# Side-chain changes in a minibinder against a YhcH/YjgK/YiaL family protein

The surface covered by the binder comprised the target's N-terminal strand, a neighbouring helical patch, and nearby strands and loops bearing hydrophobic and acidic residues. The target was a YhcH/YjgK/YiaL family protein from Lentisphaerota, possibly a single domain of it. All structures and effects on binding described here were computed, not measured.

Target sequence: MIFDTLKNGSIYLPVHPEFKHVFRFLSRKDLSKLALGRHEIGRNGTFAIVQEYLTKDESEGFIECHRKYIDVQYVSSGIEKSGITAKSACTEATKYDKEKDFQKLKGRTDFITLNPSVFAIFFPDDGHMPCITAGKRKSKVRKIVFKIPC

Starting binder, 67 residues: MSKVIVWGPVKDENGKERAIDISFDRDDPLFKEFLKALAKSGGSEEAAMKWYQKKYPKRIKKLLKSR

The two are predicted to dock like this:
Amino acid sequence: MIFDTLKNGSIYLPVHPEFKHVFRFLSRKDLSKLALGRHEIGRNGTFAIVQEYLTKDESEGFIECHRKYIDVQYVSSGIEKSGITAKSACTEATKYDKEKDFQKLKGRTDFITLNPSVFAIFFPDDGHMPCITAGKRKSKVRKIVFKIPC
Amino acid sequence: MSKVIVWGPVKDENGKERAIDISFDRDDPLFKEFLKALAKSGGSEEAAMKWYQKKYPKRIKKLLKSR
């Protein structure tokens, strides 16, 4: 997992050829006006998912991981915390779902706070617990999740 | 933030897998080398952390003692 400020996004361009499309998309002035759901970006199956939701209590959360895609997660409005862990430090809670590119894990996490100033990169070796209430009250969150084939 | 946090798996001296965080300064040459290792492996943090631990075992040993 990598966690940094959005202004430093260009440092990570060498990590993957499709990351230029991710950080170019994040420079759009119309991010708050994008339709909910899937947006194709890049040429090699990279896409963005625009989501809106109310954050949930940690007791309602689960640790998840992906194998087919790298996640870049950016909160454009609101605040949430994300549980973070290494996949190797967890046990499997479910079998890997190839169609959804999804598996639940069981284990402990540390937390990072996502707000409009930062982004996180979750690799296949990472587990994360998204959408968790960061403060005293639930937050309405608009999030863009980038899926980069790896 | 003046630093970057990277989370990943390492093996301790007993061969037990652990998840640790490494803080880098953004201008640290080792951070650039870590990113190159990550790129060469197609985004495998396990491979990049193994490369880092092989190159700089004293740094990892120090981090494991502080955790």
């Amino acid at each position: 997992m990598i966690f940094d400020t959005l202004k430093n996004g260009s440092i990570y361009l060498p990590v993957h050829p499709e990351f230029k499309h991710v950080f170019r998309f994040l420079s759009r002035k119309d991010l708050s006006k994008l339709a909910l759901g899937r947006h194709e970006i890049g040429r090699n199956g990279t896409f963005a998912i625009v989501q809106e939701y109310l954050t949930k209590d940690e007791s309602e959360g689960f640790i998840e991981c992906h194998r087919k895609y790298i996640d870049v997660q950016y909160v454009s409005s609101g605040i949430e915390k994300s549980g973070i862990t290494a996949k190797s430090a967890c046990t499997e809670a479910t079998k890997y779902d190839k169609e959804k590119d999804f598996q639940k894990l069981k284990g402990r996490t540390d937390f990072i706070t996502l707000n409009p100033s930062v982004f996180a990169i979750f690799f296949p070796d990472d587990g994360h617990m998204p959408c968790i209430t960061a403060g005293k009250r639930k937050s309405k969150v608009r999030k863009i999740v980038f899926k980069i084939p790896c | 933030m003046s630093k970057v946090i990277v989370w990943g798996p390492v093996k301790d001296e007993n061969g037990k897998e652990r998840a640790i965080d490494i803080s880098f300064d953004r201008d640290d040459p080792l951070f650039k080398e870590f990113l190159k290792a990550l790129a060469k492996s197609g985004g495998s943090e396990e491979a990049a952390m193994k490369w880092y631990q092989k190159k700089y075992p004293k740094r990892i040993k120090k981090l494991l003692k502080s955790r």

In the starting model, the binder's first strand paired with target Met1, its first helix lay against target Tyr12, Val15 and Phe123, and its second helix began beside target Asp125. Each design altered the binder and was compared with the baseline, the best design up to that point.

## 1. p.Leu38Phe

The change p.Leu38Phe, in the first helix, left predicted binding essentially unchanged. Like leucine, phenylalanine touched target Val15 and Phe123, and it also reached Ile2. Elsewhere, binder Glu17 gained a hydrogen bond to target Ser88, while binder Ala39 and Glu45 lost contacts. Gains and losses may have cancelled, and leucine stayed.

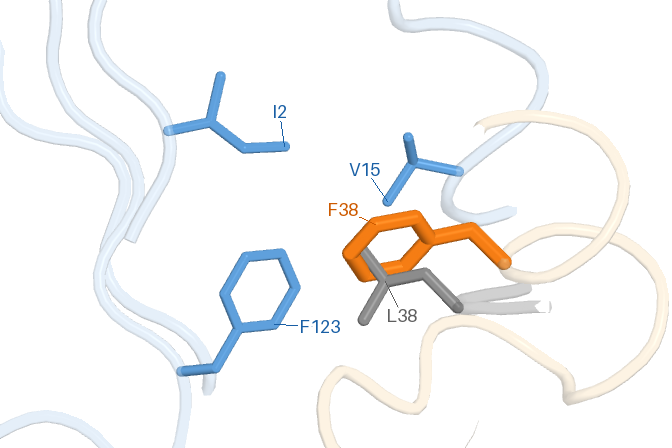
Binder p.Leu38Phe beside target Ile2, Val15 and Phe123, with the old side chain gray, the new one orange and target residues blue. In every panel, a dashed line is a polar contact in that particular model; the text goes by what most predictions agree on, which may be fewer bonds.

## 2. p.Ala39Trp

With p.Ala39Trp, the design ranked lower. Alanine in the first helix had rested against target Val15, whereas the tryptophan variant could not be placed reliably. The indole was probably too bulky for this close approach.

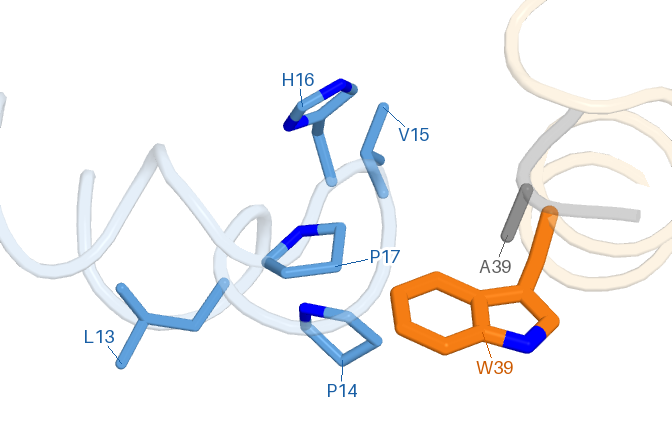
Binder p.Ala39Trp with target Leu13 to Pro17.

## 3. p.Leu38Arg

The change p.Leu38Arg was predicted to diminish binding greatly. No dependable complex emerged. Since leucine and phenylalanine both fitted against target Val15 and Phe123, the likely problem was placing a charge on that hydrophobic surface.

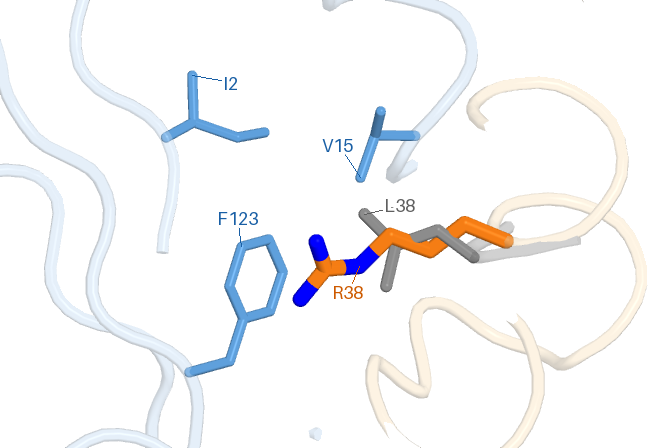
Binder p.Leu38Arg with target Ile2, Val15 and Phe123.

## 4. p.Val6Tyr

Introducing p.Val6Tyr into the first strand made little difference to the ranking. Valine had grazed target Met1 and Ile2, and tyrosine made no consistent contact. The strand pairing shifted: binder Lys3 and Ile5 formed backbone hydrogen bonds with target Phe3 and Met1, respectively, as binder Trp7 released Met1. Binder Arg26 also lost its salt bridge to target Asp4. Valine was retained.

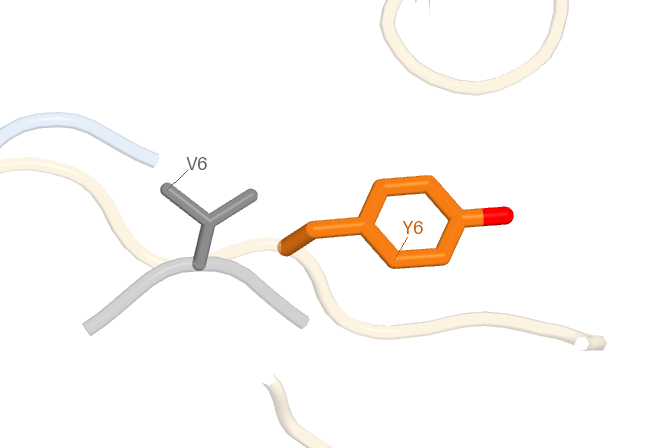
Binder p.Val6Tyr, with the old binder laid onto the new pose and no target residue near enough to draw.

## 5. p.Leu35Asn

By the model, p.Leu35Asn made the design much less likely to bind. Leucine in the first helix had covered target Tyr12 and Val15, and without it the binder's placement became uncertain. A shorter, polar amide presumably could not replace that hydrophobic contact.

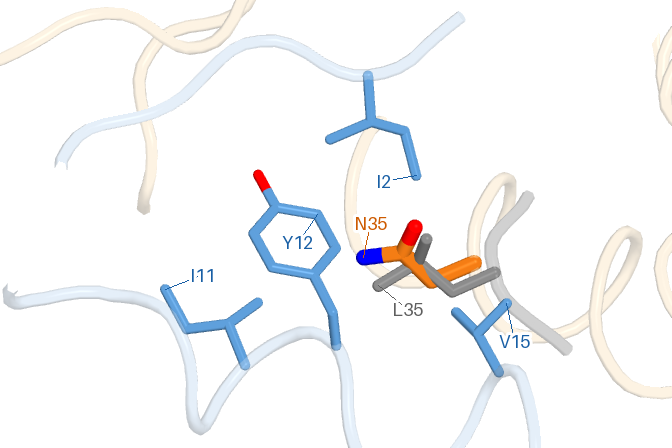
Binder p.Leu35Asn with target Ile2, Ile11, Tyr12 and Val15.

## 6. p.Arg26His

The modelled interaction got stronger with p.Arg26His. In this loop, arginine had formed a salt bridge with target Asp4 and touched Asn8 and Ile11. Histidine lay against all of them and hydrogen-bonded to Asp4 and Asn8, suggesting that a compact polar ring suited the site better than a long, flexible cation. Binder Val4 also met target Asp4, although binder Glu45 lost its hold on target Asp125. This design became the baseline.

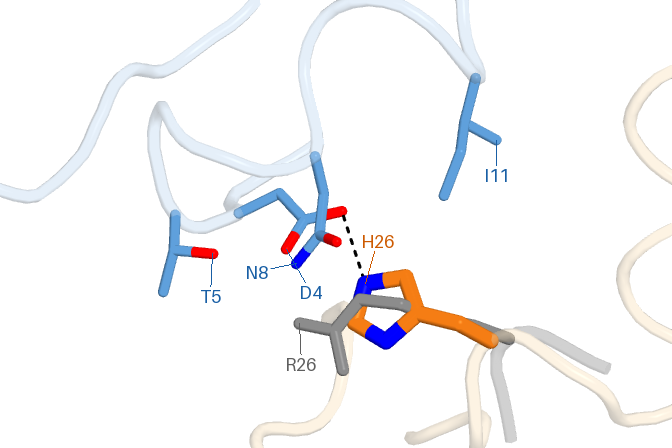
Binder p.Arg26His with target Asp4, Thr5, Asn8 and Ile11.

## 7. p.Glu45Ile

The change p.Glu45Ile, at the start of the second helix, was predicted to boost binding. Glutamate had hydrogen-bonded to the backbone of target Met1 and touched Phe123, but its charge sat near Asp126. Isoleucine gave up that bond, kept Phe123, and met Asp125 through close contact and a backbone hydrogen bond. Binder Ser44 also bonded to target Asp125. Relief of charge repulsion plausibly let this segment settle, and the change was carried forward.

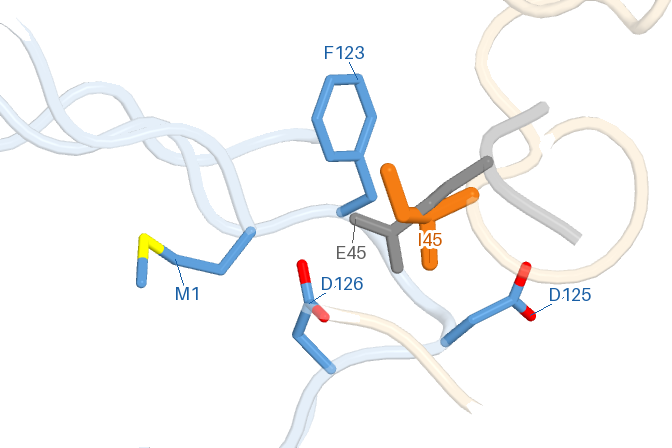
Binder p.Glu45Ile with target Met1, Phe123, Asp125 and Asp126.

## 8. p.His26Arg

With p.His26Arg, the design ranked far lower. The salt bridge to target Asp4 returned, but histidine's hydrogen bonds to Asp4 and Asn8 were lost. The reversal supported a preference for histidine, now alongside binder Ile45, although the contacts did not explain the size of the drop.

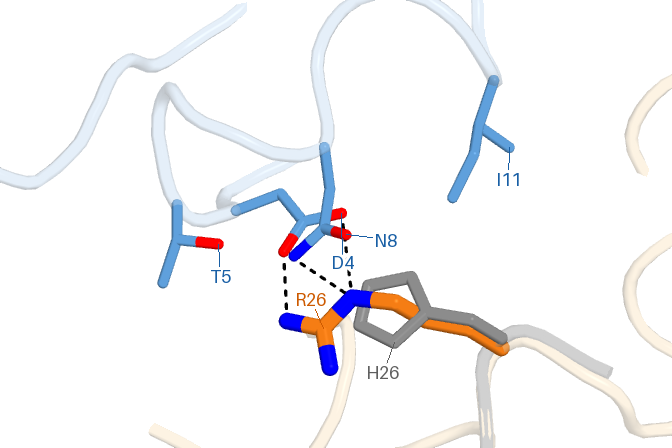
Binder p.His26Arg with target Asp4, Thr5, Asn8 and Ile11.

## 9. p.Ile5Leu/p.Leu35Phe/p.Arg67Phe

Together, p.Ile5Leu/p.Leu35Phe/p.Arg67Phe made the modelled interaction much weaker. In the baseline, binder Ile5 had paired through its backbone with target Phe3, binder Leu35 had touched target Tyr12, and the binder's terminal Arg67 had formed a salt bridge with target Asp110. The variant had no trustworthy binding arrangement. Poorer strand propensity, crowding or the lost charge could each have contributed, and none was isolated.

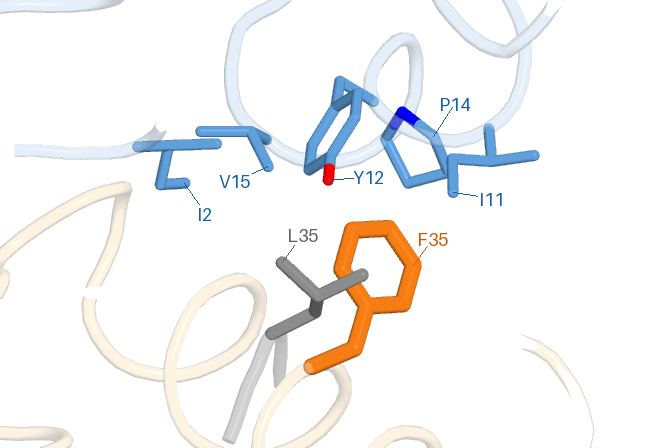
Binder p.Leu35Phe with target Ile2, Ile11, Tyr12, Pro14 and Val15.

## 10. p.Val6Glu

Predicted binding fell steeply with p.Val6Glu. Valine had only brushed target Met1 and Ile2, yet the glutamate variant could not be positioned with confidence. Because tyrosine had been tolerated earlier, charge seemed a likelier cause than size, perhaps through burial or proximity to target Asp126.

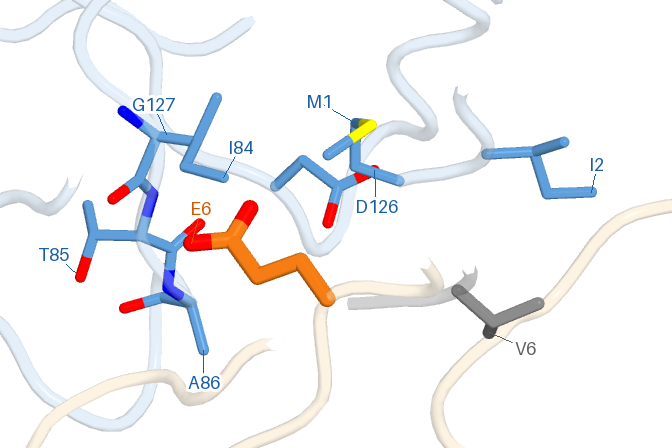
Binder p.Val6Glu laid onto the earlier design's pose, with target residues including Met1, Ile2, Ile84 and Asp126.

## 11. p.Ala39Gly

The p.Ala39Gly design was less likely to bind, by the model. Alanine's contact with target Val15 gave way to a faint approach to Pro14 and Val15, and glycine may also have loosened the helix. Taken with the tryptophan result, this suggested room for a small side chain and a benefit from having one.

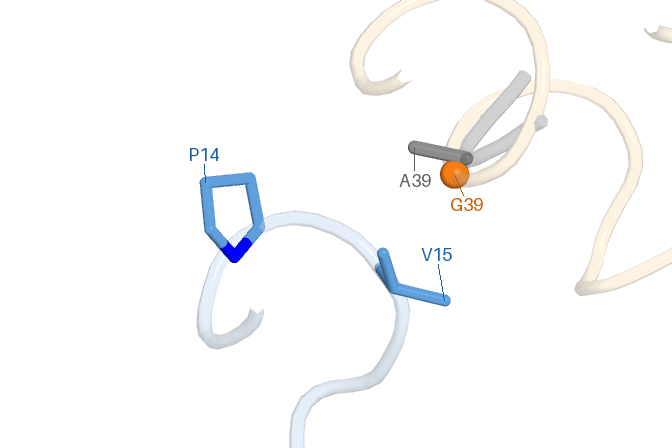
Binder p.Ala39Gly with target Pro14 and Val15.

## 12. p.Pro9Glu

The change p.Pro9Glu, in the first strand, lowered the ranking. Glutamate preserved proline's contact with target Ala86 and added a hydrogen bond to Ser88, so the contacts did not account for the decline. Proline's rigidity may have mattered more than the extra bond.

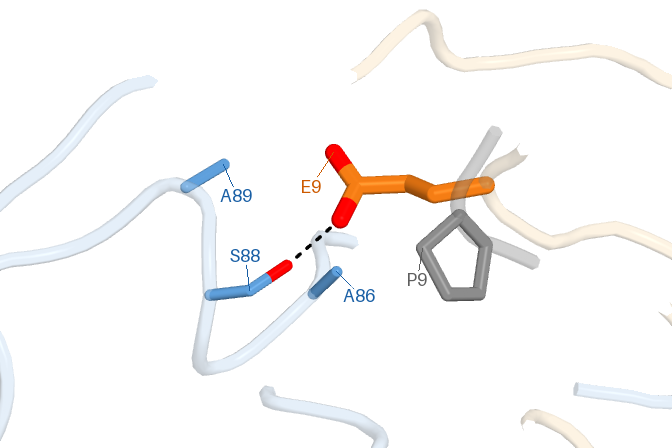
Binder p.Pro9Glu with target Ala86, Ser88 and Ala89.

## 13. p.Val6Ala/p.Phe31His/p.Ile45Tyr

The combination p.Val6Ala/p.Phe31His/p.Ile45Tyr was predicted to diminish binding sharply. It shortened the strand residue near target Met1 and Ile2, made the first-helix ring against target Ile11 and Tyr12 more polar, and enlarged the residue beside target Phe123 and Asp125. The resulting complex was too uncertain to interpret, and no single change could be blamed.

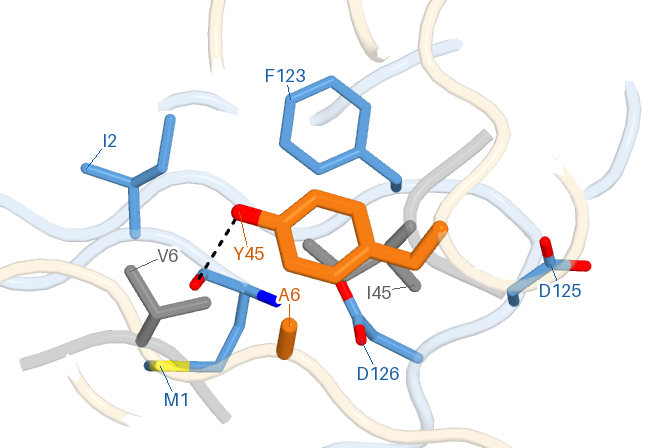
Binder p.Ile45Tyr and p.Val6Ala with target Met1, Ile2, Phe123, Asp125 and Asp126.

## 14. p.Trp7His

With p.Trp7His, the design ranked far higher. Histidine preserved the first strand's backbone hydrogen bond to target Met1 and tryptophan's contacts with Met1, Ile84 and Asp110, and additionally touched Thr85. A smaller, more polar ring may have fitted better beside the aspartate, though the modest difference in contacts did not fully explain so large a gain. His7 joined the baseline.

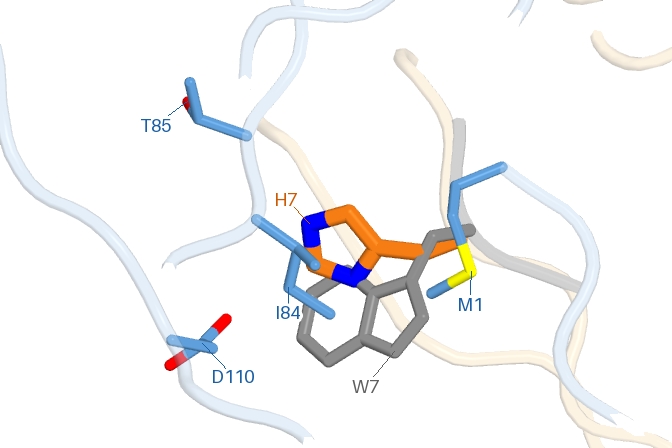
Binder p.Trp7His with target Met1, Ile84, Thr85 and Asp110.

## 15. p.Val4Ala/p.Ala19Leu/p.Gly43Tyr

The changes p.Val4Ala/p.Ala19Leu/p.Gly43Tyr jointly strengthened the modelled interaction. In the first strand, alanine loosened valine's contact with target Asp4. In the second, leucine extended alanine's contact with target Thr85 to Ala86. The loop glycine had scarcely reached target Phe123 and Pro124, whereas tyrosine lay against Val15, His16, Ile70, Phe123 and Cys150 and hydrogen-bonded to the Val15 backbone.

Elsewhere, binder Glu17 bonded to target Ser88 and the Ala89 backbone, binder Leu35 replaced Leu38 against target Val15, and binder His7 left target Thr85. Greater hydrophobic coverage was a plausible explanation, but credit could not be divided among the changes. All were kept.

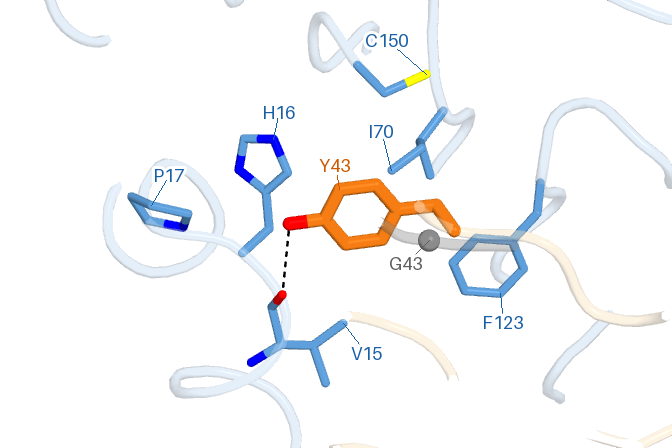
Binder p.Gly43Tyr with target Val15, His16, Pro17, Ile70, Phe123 and Cys150.

## 16. p.Ser2Phe

The change p.Ser2Phe had no clear effect on predicted binding. Serine in the N-terminal loop had just skimmed target Thr5, while phenylalanine lay along Phe3, Asp4 and Thr5. Added contact at this probably flexible end seemed to be worth little, and serine remained.

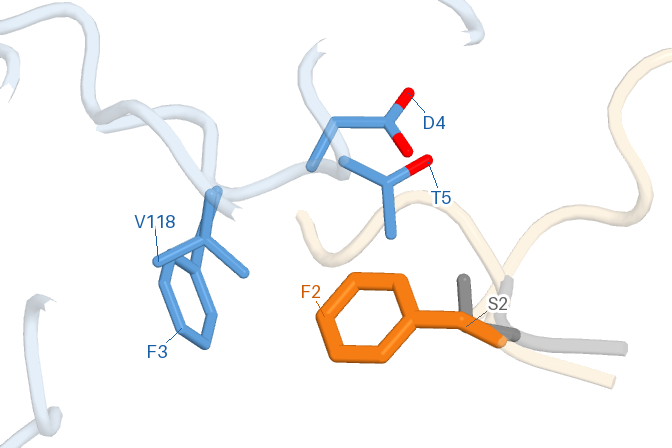
Binder p.Ser2Phe with target Phe3, Asp4, Thr5 and Val118.

## 17. p.Tyr43Leu

With p.Tyr43Leu, the design ranked about level with the baseline. Leucine still touched target Val15, His16, Ile70 and Phe123, but lost Cys150 and the hydrogen bond to the Val15 backbone. Hydrophobic bulk thus appeared sufficient here, without a ring or hydroxyl. The baseline kept tyrosine.

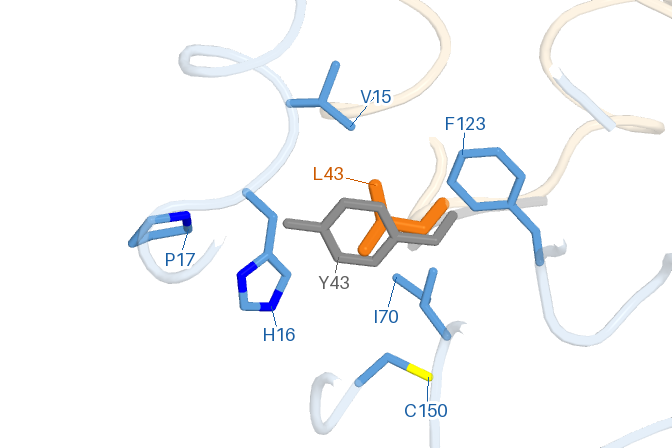
Binder p.Tyr43Leu with target Val15, His16, Pro17, Ile70, Phe123 and Cys150.

## The best design

Design 15 was the best overall, carrying p.Val4Ala/p.Trp7His/p.Ala19Leu/p.Arg26His/p.Gly43Tyr/p.Glu45Ile. It ranked far above the starting binder, and its interface was predicted with confidence.

Final binder: MSKAIVHGPVKDENGKERLIDISFDHDDPLFKEFLKALAKSGYSIEAAMKWYQKKYPKRIKKLLKSR

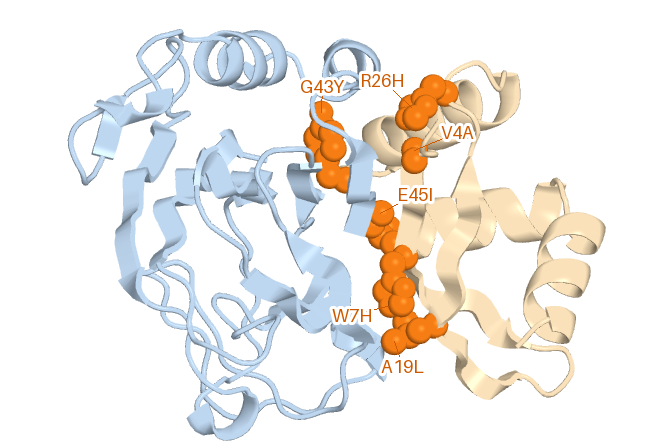
The whole final complex, with the target pale blue, the binder pale orange and side chains differing from the start as orange spheres.

## What the predictions favored against this target

The predictions favored a binder strand paired with the target's N-terminus, through the backbones of binder Ile5 and His7 to target Phe3 and Met1. Histidine was preferred to tryptophan at binder position 7, beside target Ile84 and Asp110, and to arginine at position 26, beside target Asp4 and Asn8.

Binder Phe31, Leu35, Leu38 and Ala39 covered the hydrophobic patch of target Ile11, Tyr12, Val15 and Phe123. Position 38 accepted leucine or phenylalanine, while position 39 favored alanine. Tyrosine or leucine at binder position 43 extended this coverage to target Ile70, and uncharged isoleucine at position 45 suited the edge of target Asp125 and Asp126. Binder Pro9, Glu17 and Leu19 met the stretch from target Thr85 to Ala89.

The binder features to avoid, by the model, were glutamate at positions 6, 9 and 45, arginine at 38, asparagine at 35, and either tryptophan or glycine at 39. An extra hydrogen bond, salt bridge or peripheral contact did not by itself ensure better predicted binding.